uL16c is a protein of the chloroplast ribosome's large subunit, and the face of it considered here sets a mixed chemical problem. Positive side chains crowd it: Arg24, Arg27, Arg52, Lys64, Arg68 and Arg102. Between them lie nonpolar and aromatic patches, chiefly Phe30, Ile65, Trp66, Val67 and Phe70, along with strand backbone that can still accept or offer hydrogen bonds. A binder has to answer charge, grease and backbone at once.

The binder is a 71-residue minibinder that meets the target mainly through its helices 2 and 3. Every structure here is a computed model of binder and target together, and every binding outcome is a prediction drawn from such models, not a measurement. Each variant is compared with the best design so far, which at first is the starting design.

Target sequence: MLSNPKRTRFRKQHRGRMKGISYRGNRICFGRYALQALEPTWITSRQIEAGRRAMTRYARRGGKIWVRIFPDKPVTVRPTETRMGSGKGSPEYWVSVVKPGRILYEMGGVSEIVAREAISIAASKMPIRTQFIIAG

Starting binder sequence: DEEDFRFFKRLFRRFVGDEPEESLREFFEDIREQMGLAAIRSAAARHAIIERIVRAQGREQREAQGLPPEQ

Computed backbone of the complex, before any changes:
Amino acid sequence: MLSNPKRTRFRKQHRGRMKGISYRGNRICFGRYALQALEPTWITSRQIEAGRRAMTRYARRGGKIWVRIFPDKPVTVRPTETRMGSGKGSPEYWVSVVKPGRILYEMGGVSEIVAREAISIAASKMPIRTQFIIAG
Amino acid sequence: DEEDFRFFKRLFRRFVGDEPEESLREFFEDIREQMGLAAIRSAAARHAIIERIVRAQGREQREAQGLPPEQ
């Protein structure tokens, strides 16, 4: 089913009933194709990079990729009490807080077949269910 | 607020590319919500966040094209 990412903004789209569902960032801005989250999660910077690199293989010289999420939230792992001295716990990793409906990646400058393949691989790197969508 | 968007637009066009203003505004509002810019009082702090995101985006586009990761 290719038909329906065409959610238009009739005005300010801030009508989500459920806290945490984003009405912003649920529309394609730049590309023709996109990967959209269907579930809430934290996506790590490693997962974001894995998806981006997967798509880069298909972009080549004509394709463009836009990453719509940014891993700006640090997460710390707490050490046990057995730490000697006053050192802190293990290094943090970074996550992006993702809500259902969020566009994760966009792709343009490639055919639909290429985009579906690229985005399918990127989807396999995500910790949640996602869907492929087409602008327009 | 509008000054933040003008700053974003200038940087985006420089580091990422030219896009329709409607698309740029949509993405900017997305960043603003995602990063909580409205709650940040310092314009310098807001602009630092905007710049970090835009430059990362430009770096990723260059990598996709096989160009050096730094500018």

## Variant 1: p.Gln34Leu

Q: Binder Gln34, on helix 2, hydrogen-bonds through its side chain to the target backbone at Arg68 and Phe70. The edit puts a nonpolar leucine there. Say whether p.Gln34Leu raises binding.

A: It doesn't; it is predicted to lower it by a large margin. The model no longer settles on a dependable pose, so new contacts can't be read. Leucine's side chain cannot hydrogen-bond, which probably leaves the backbone at Arg68 and Phe70 unanswered. The starting design remains the best design so far.

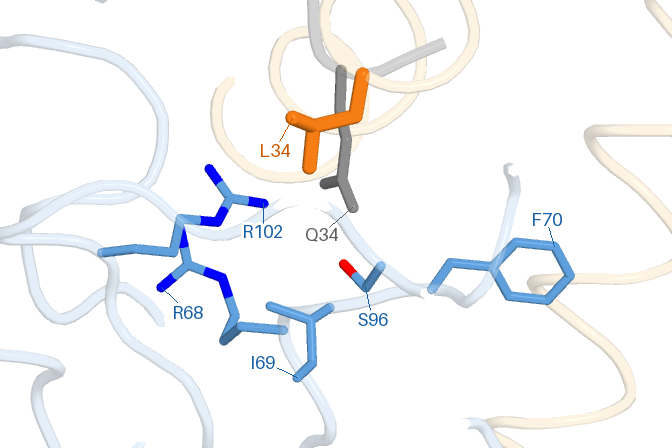
Close-up of p.Gln34Leu near target Arg68, Phe70 and Arg102, with the old side chain in gray, the new one in orange and the target's residues in blue. In every panel, a dashed line is a polar contact in that particular model; the text follows the consensus of the predictions, so the two can differ.

## Variant 2: p.Gln57Glu with p.Glu60Asp

Q: On helix 3, binder Gln57 packs against target Trp66 and its side chain hydrogen-bonds to the backbone of Val67, while Glu60 packs against Arg52. Both are edited together. For this variant, indicate the direction of any change in binding to the target.

A: Sharply downward: binding is predicted to deteriorate. No reliable pose emerges. One possible reason is that a charged glutamate replaces the neutral amide at position 57, but with two edits made together, neither can be blamed yet. The variant is dropped.

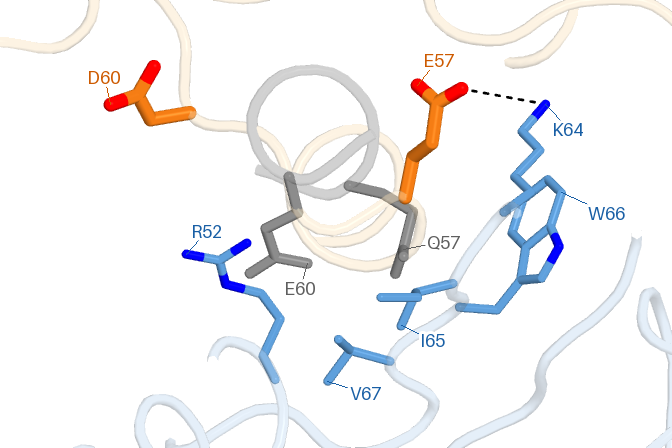
Close-up of p.Gln57Glu and p.Glu60Asp near target Arg52, Trp66 and Val67.

## Variant 3: p.Leu24Phe

Q: Binder Leu24, on helix 2, makes only slight contact with target Phe30. The edit swaps in a larger, aromatic side chain. Should I expect p.Leu24Phe to boost binding?

A: No, expect a steep decline, according to the prediction. The modelled complex loses its well-defined pose. Since Leu24 touches the target so lightly, lost contact explains little; the extra bulk may simply not fit. Leu24 stays.

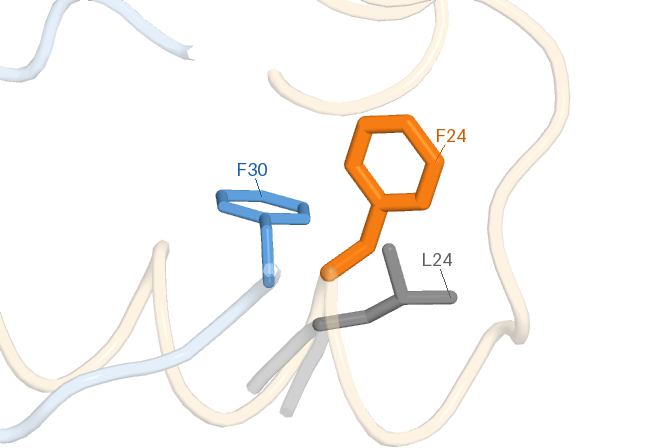
Close-up of p.Leu24Phe near target Phe30.

## Variant 4: p.Met35Glu with p.Gln61Met

Q: Binder Met35, on helix 2, packs against target Asp72. Gln61, on helix 3, packs against Lys64 and hydrogen-bonds through its side chain to the backbone of Ile65. What does changing both do to binding?

A: It is predicted to weaken binding, clearly though not drastically. Glu35 still packs against Asp72, but now sets like charge beside like. Met61 keeps its packing on Lys64 and loses the hydrogen bond to Ile65. The whole pose also shifts. Repulsion and the missing hydrogen bond are both plausible causes, and the pair can't be separated. Neither edit is kept.

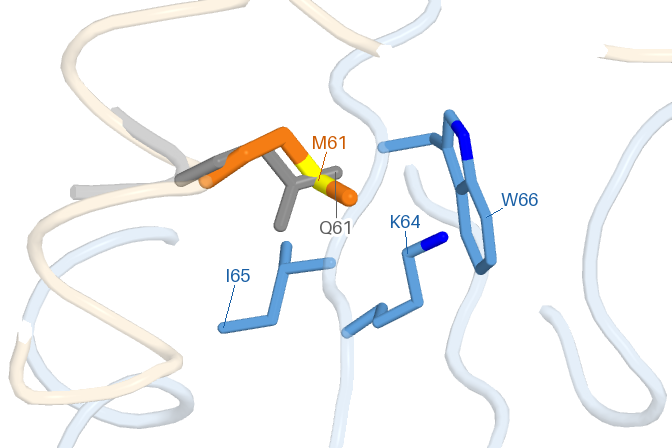
Close-up of p.Gln61Met near target Lys64, Ile65 and Trp66.

## Variant 5: p.Leu24Gln

Q: Position 24 again, where the binder's leucine just grazes target Phe30. This time the replacement is polar. Say we engineered p.Leu24Gln into the binder. Gain, loss, or no real change in binding?

A: Loss, and a large one, by prediction. Once more the model finds no pose to trust. Glutamine is close to leucine in size but polar, so this spot probably needs a nonpolar side chain as well as a modest one. The best design so far keeps Leu24.

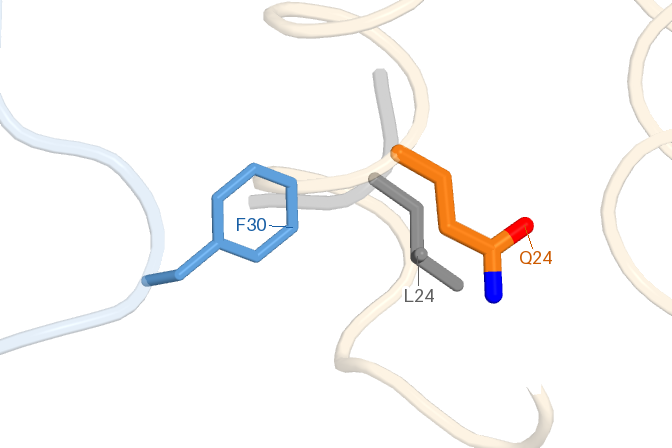
Close-up of p.Leu24Gln near target Phe30.

## Variant 6: p.Phe27Met

Q: Binder Phe27, on helix 2, packs against target Phe30 and Arg68. Methionine is also nonpolar, but flexible and without a ring. Can you tell me, please, whether binding to the target gets worse or better with the p.Phe27Met variant?

A: Worse, most likely, by a plain margin in the prediction. Met27 still packs on Phe30 and picks up Phe70, but its contact with Arg68 goes. An aromatic ring probably suits this mix of phenylalanine and arginine better than a flexible chain does. Phe27 stays.

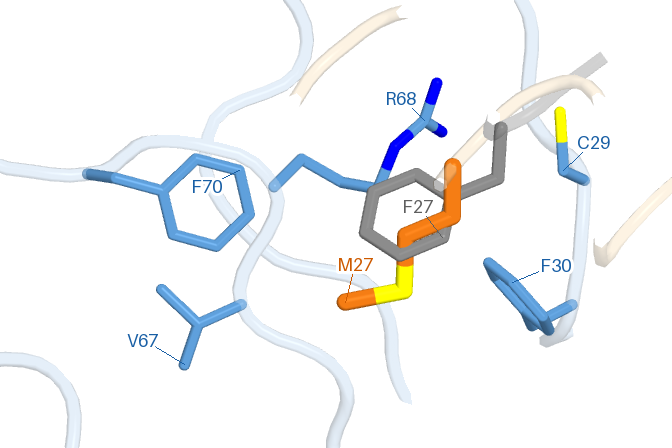
Close-up of p.Phe27Met near target Phe30, Arg68 and Phe70.

## Variant 7: p.Glu60Asp

Q: Here one edit from the second variant stands alone. Binder Glu60, on helix 3, packs against target Arg52 without forming a salt bridge. Say whether p.Glu60Asp raises binding.

A: It does, by a plain margin, in the prediction. Asp60 still packs on Arg52 and now forms a salt bridge with it, so better-placed opposite charges are a likely reason. The result also shifts suspicion for the second variant's failure onto p.Gln57Glu. Asp60 is carried forward in the new best design so far.

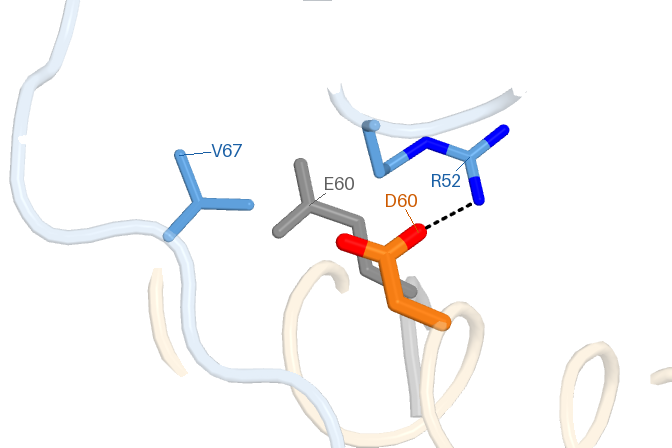
Close-up of p.Glu60Asp near target Arg52 and Val67.

## Variant 8: p.Phe27Tyr with p.Gln34His

Q: In the best design so far, binder Phe27 packs against target Phe30, Arg68 and Phe70. Gln34 packs on Phe70 and hydrogen-bonds through its side chain to that residue's backbone. For the variant with both edits, indicate the direction of any change in binding.

A: Downward, and far: binding is predicted to deteriorate badly. The pose is no longer dependable. Histidine has a different shape and may not replace glutamine's hydrogen bonding, but this test alone can't tell which edit does the harm. Both are set aside.

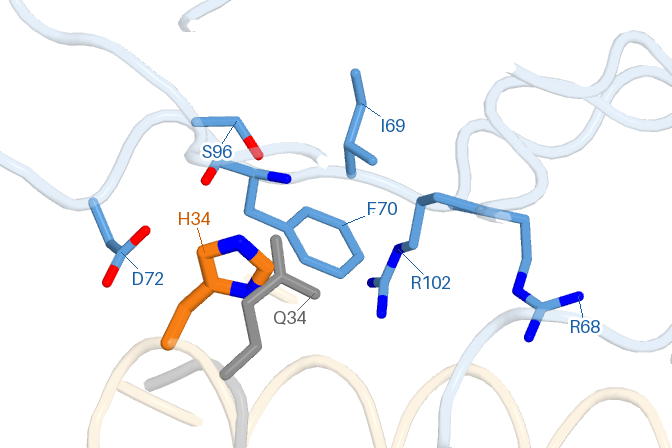
Close-up of p.Gln34His, laid onto the earlier design's pose, near target Arg68, Phe70 and Arg102.

## Variant 9: p.Glu26Phe

Q: Binder Glu26, on helix 2, forms a salt bridge with target Arg27 and packs against Cys29. The edit trades its charge for an aromatic ring. Should I expect p.Glu26Phe to boost binding?

A: Yes, a plain boost is predicted. Phe26 packs on Arg24, Arg27 and Cys29, and neighboring Phe27 gains contact with Cys29, while Glu33 stops packing on Arg24. The broader aromatic packing probably outweighs the lost salt bridge. Phe26 joins Asp60 in the best design so far.

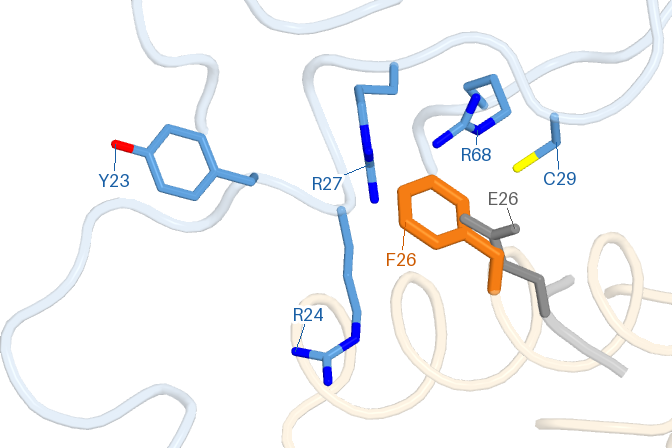
Close-up of p.Glu26Phe near target Arg24, Arg27 and Cys29.

## Variant 10: p.Asp1Leu

Q: Binder Asp1 sits in the loop at the start of the chain and has no lasting contact with the target. What does p.Asp1Leu do to binding?

A: It is predicted to weaken binding greatly. Leu1 makes no steady contact either. Elsewhere, binder Glu33 loses a hydrogen bond to target Ser22, but that seems a small loss beside so large a drop. The contacts don't really explain this one. Asp1 stays.

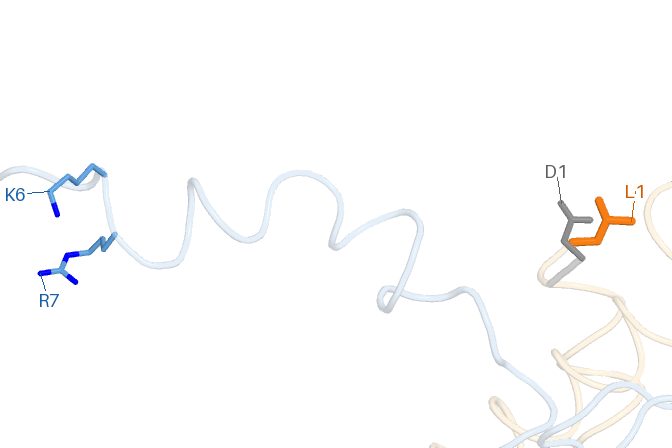
Close-up of p.Asp1Leu near target Lys6 and Arg7.

## Variant 11: p.Asp1Asn

Q: The same contact-free Asp1 now becomes asparagine, which removes the charge but stays polar. Say we engineered p.Asp1Asn into the binder. Gain, loss, or no real change in binding?

A: No real change is predicted. Asn1 also lacks steady contact, and the Glu33 hydrogen bond to Ser22 disappears here too. So neither that loss nor the missing charge readily accounts for the leucine result; leucine's nonpolar character may matter. With nothing gained, the best design so far keeps Asp1.

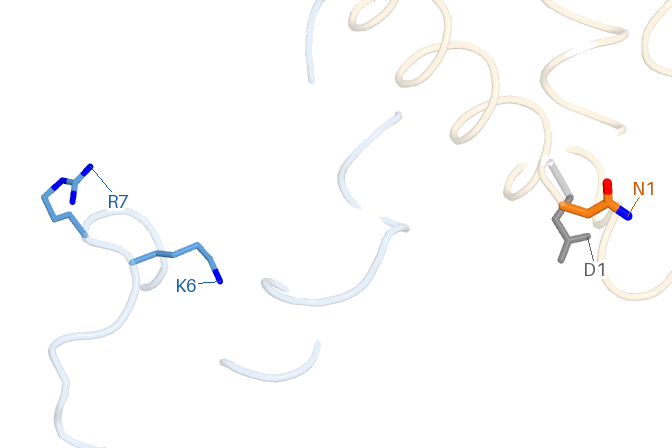
Close-up of p.Asp1Asn near target Lys6 and Arg7.

## Variant 12: p.Ile31Glu with p.Ile53Thr

Q: Binder Ile31, on helix 2, and Ile53, on helix 3, both pack against target Phe70. One becomes charged, the other smaller and more polar. Can you tell me, please, whether binding gets worse or better?

A: Much worse, most likely, says the prediction. The model offers no dependable pose. Phe70 probably favors nonpolar partners, and both edits take one away, though their separate shares are unknown. Both isoleucines remain.

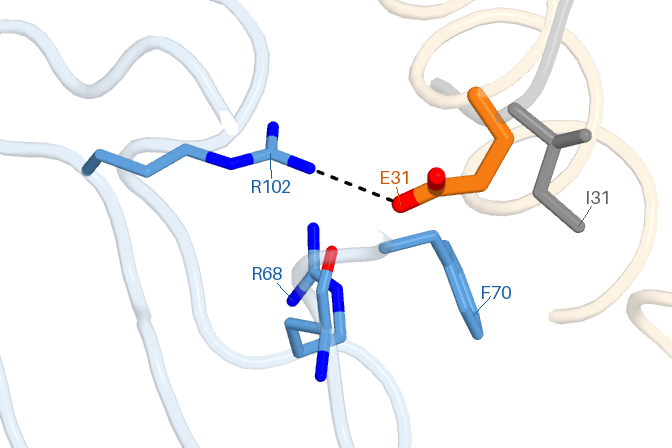
Close-up of p.Ile31Glu near target Arg68, Phe70 and Arg102.

## Variant 13: p.Asp30Tyr

Q: Binder Asp30, on helix 2, packs against target Arg24 and forms salt bridges with Arg68 and Arg102. Say whether p.Asp30Tyr raises binding.

A: It doesn't; the prediction is that it lowers binding severely. No trustworthy pose remains. Tyrosine carries no negative charge to pair with the two arginines, which is the likeliest reason. Asp30 stays.

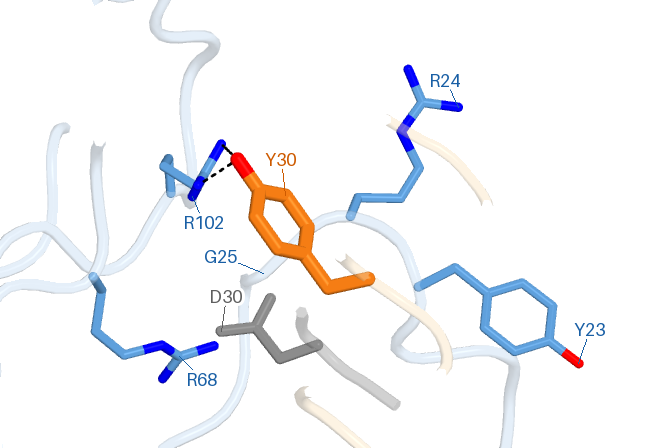
Close-up of p.Asp30Tyr near target Arg24, Arg68 and Arg102.

## Variant 14: p.Gln57Asp

Q: Binder Gln57, packed on target Trp66 and hydrogen-bonded through its side chain to the Val67 backbone, is now edited alone, to a shorter, charged residue. For the p.Gln57Asp variant, indicate the direction of any change in binding to the target.

A: Steeply downward: binding is predicted to deteriorate. Again the pose can't be relied on. Together with the earlier glutamate variant, this suggests that an acidic side chain is a poor stand-in for the neutral amide. Gln57 is retained.

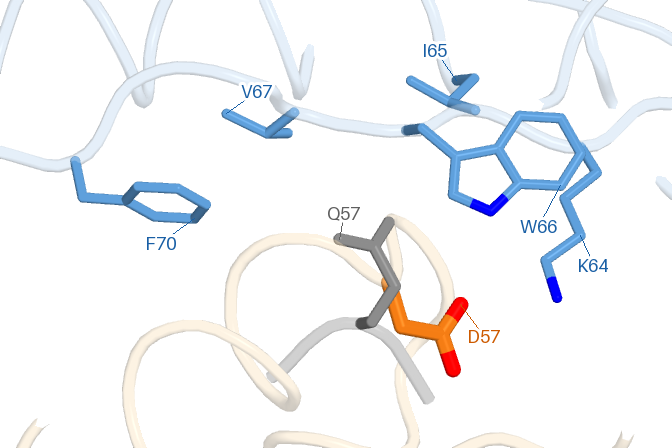
Close-up of p.Gln57Asp near target Ile65, Trp66 and Val67.

## Variant 15: p.Glu29Arg

Q: Binder Glu29, on helix 2, packs against target Arg24. The edit reverses its charge. Should I expect p.Glu29Arg to boost binding?

A: No, expect a decline, plain rather than extreme in the prediction. Arg29 holds no steady contact with the target. Phe26 and Asp30 also stop packing on Arg24, and Phe27 leaves Cys29; the Asp30 side chain gains a hydrogen bond to the Gly25 backbone. Repulsion between two arginines is a likely cause. Glu29 stays.

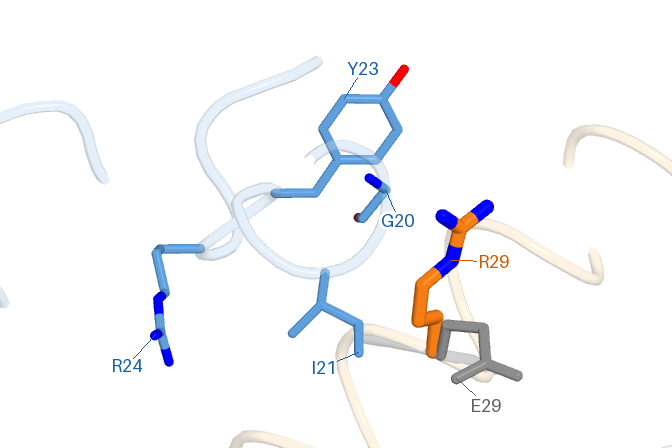
Close-up of p.Glu29Arg near target Tyr23 and Arg24.

## Variant 16: p.Phe12Arg with p.Ala64Arg

Q: Binder Phe12, on helix 1, packs against target Phe30. Ala64, on helix 3, lies lightly against Thr56, Ala59, Arg60, Gly63 and Ile65. Both become arginine. What does this do to binding?

A: It is predicted to weaken binding drastically, with no dependable pose. Two more positive charges on an already positive site, one of them replacing a small residue with a long one, make a likely reason. The edits can't be judged separately, and neither is kept.

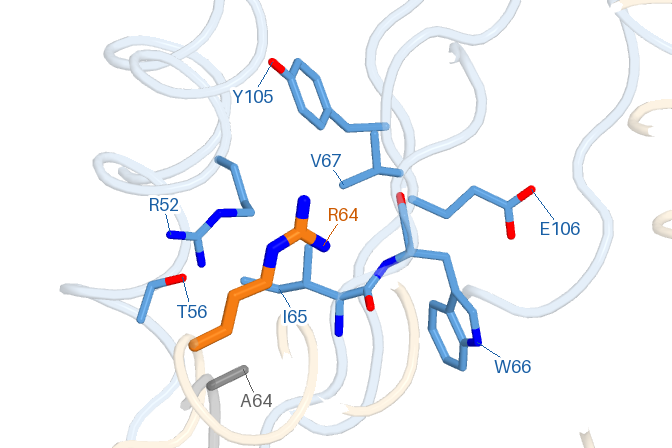
Close-up of p.Ala64Arg, laid onto the earlier design's pose, near target Arg52, Thr56 and Ile65.

## Variant 17: p.Phe27Tyr with p.Asp60Phe

Q: Binder Phe27 packs against target Cys29, Phe30, Arg68 and Phe70. Asp60 packs on Arg52 and forms a salt bridge with it. Say we engineered both edits into the binder. Gain, loss, or no real change?

A: Gain, a plain one, by prediction. Tyr27 keeps all four of Phe27's contacts. Phe60 gives up the salt bridge but packs on both Arg52 and Val67, so added nonpolar contact may help, though the two edits share the credit. Because p.Phe27Tyr is tolerated here, p.Gln34His becomes the likelier culprit in the eighth variant. Both new residues are carried forward.

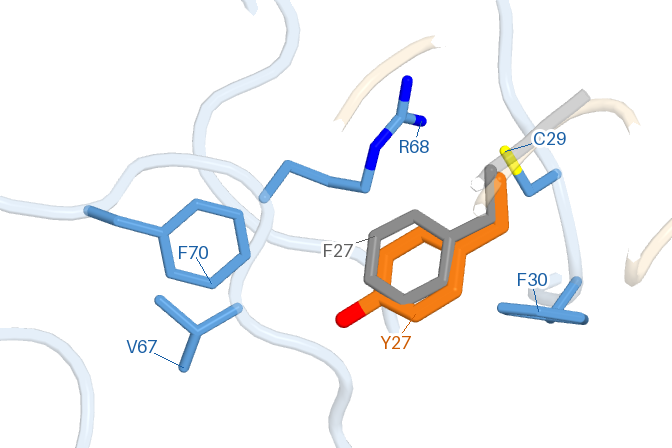
Close-up of p.Phe27Tyr near target Cys29, Phe30, Arg68 and Phe70.

## The design that results

This last variant is the overall best. It differs from the start by p.Glu26Phe, p.Phe27Tyr and p.Glu60Phe, and it is predicted to bind far better than the starting design, through an interface modelled with confidence.

Final binder sequence: DEEDFRFFKRLFRRFVGDEPEESLRFYFEDIREQMGLAAIRSAAARHAIIERIVRAQGRFQREAQGLPPEQ

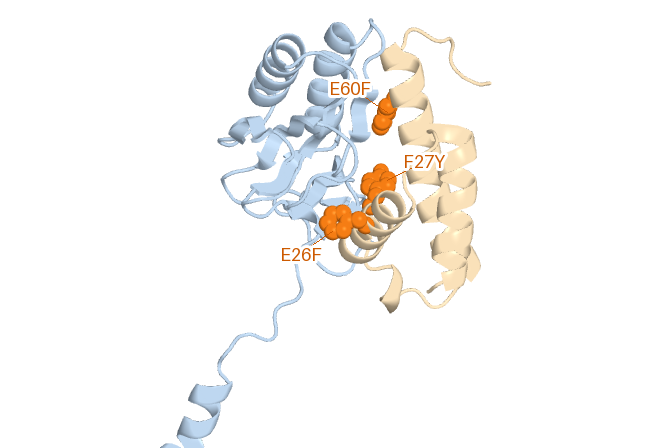
The whole final complex, with the target in pale blue, the binder in pale orange and the side chains that differ from the start as orange spheres.

## What this target wants from a binder

Q: Which binder positions carry the interface, and what does each need?

A: The predictions favor aromatic side chains at 26 and 27, facing Arg24, Arg27, Cys29, Phe30, Arg68 and Phe70. At 27, phenylalanine and tyrosine both serve, while methionine falls short. Positions 34 and 57 favor glutamine, whose side chain hydrogen-bonds to strand backbone; no replacement tried at either does well, though histidine at 34 was only tested alongside another edit. Position 30 favors aspartate, paired with Arg68 and Arg102, and position 29 favors glutamate over arginine beside Arg24. Position 60 is more forgiving: aspartate improves on glutamate by pairing with Arg52, and phenylalanine appears in the best design, though its own share of that gain is unknown. Leucine suits position 24 better than a bulkier or a polar residue.

Q: What is best avoided?

A: The predictions disfavor added positive charge near the target's arginines, and acidic residues at 57. Polar or charged replacements for the isoleucines facing Phe70, arginine at 12 or 64, and the edits tried at 35 and 61 also look unwise, but those were tested only in pairs, so the blame stays shared. Position 1 is a caution: leucine there is predicted to hurt badly without touching the target, and the contacts don't say why.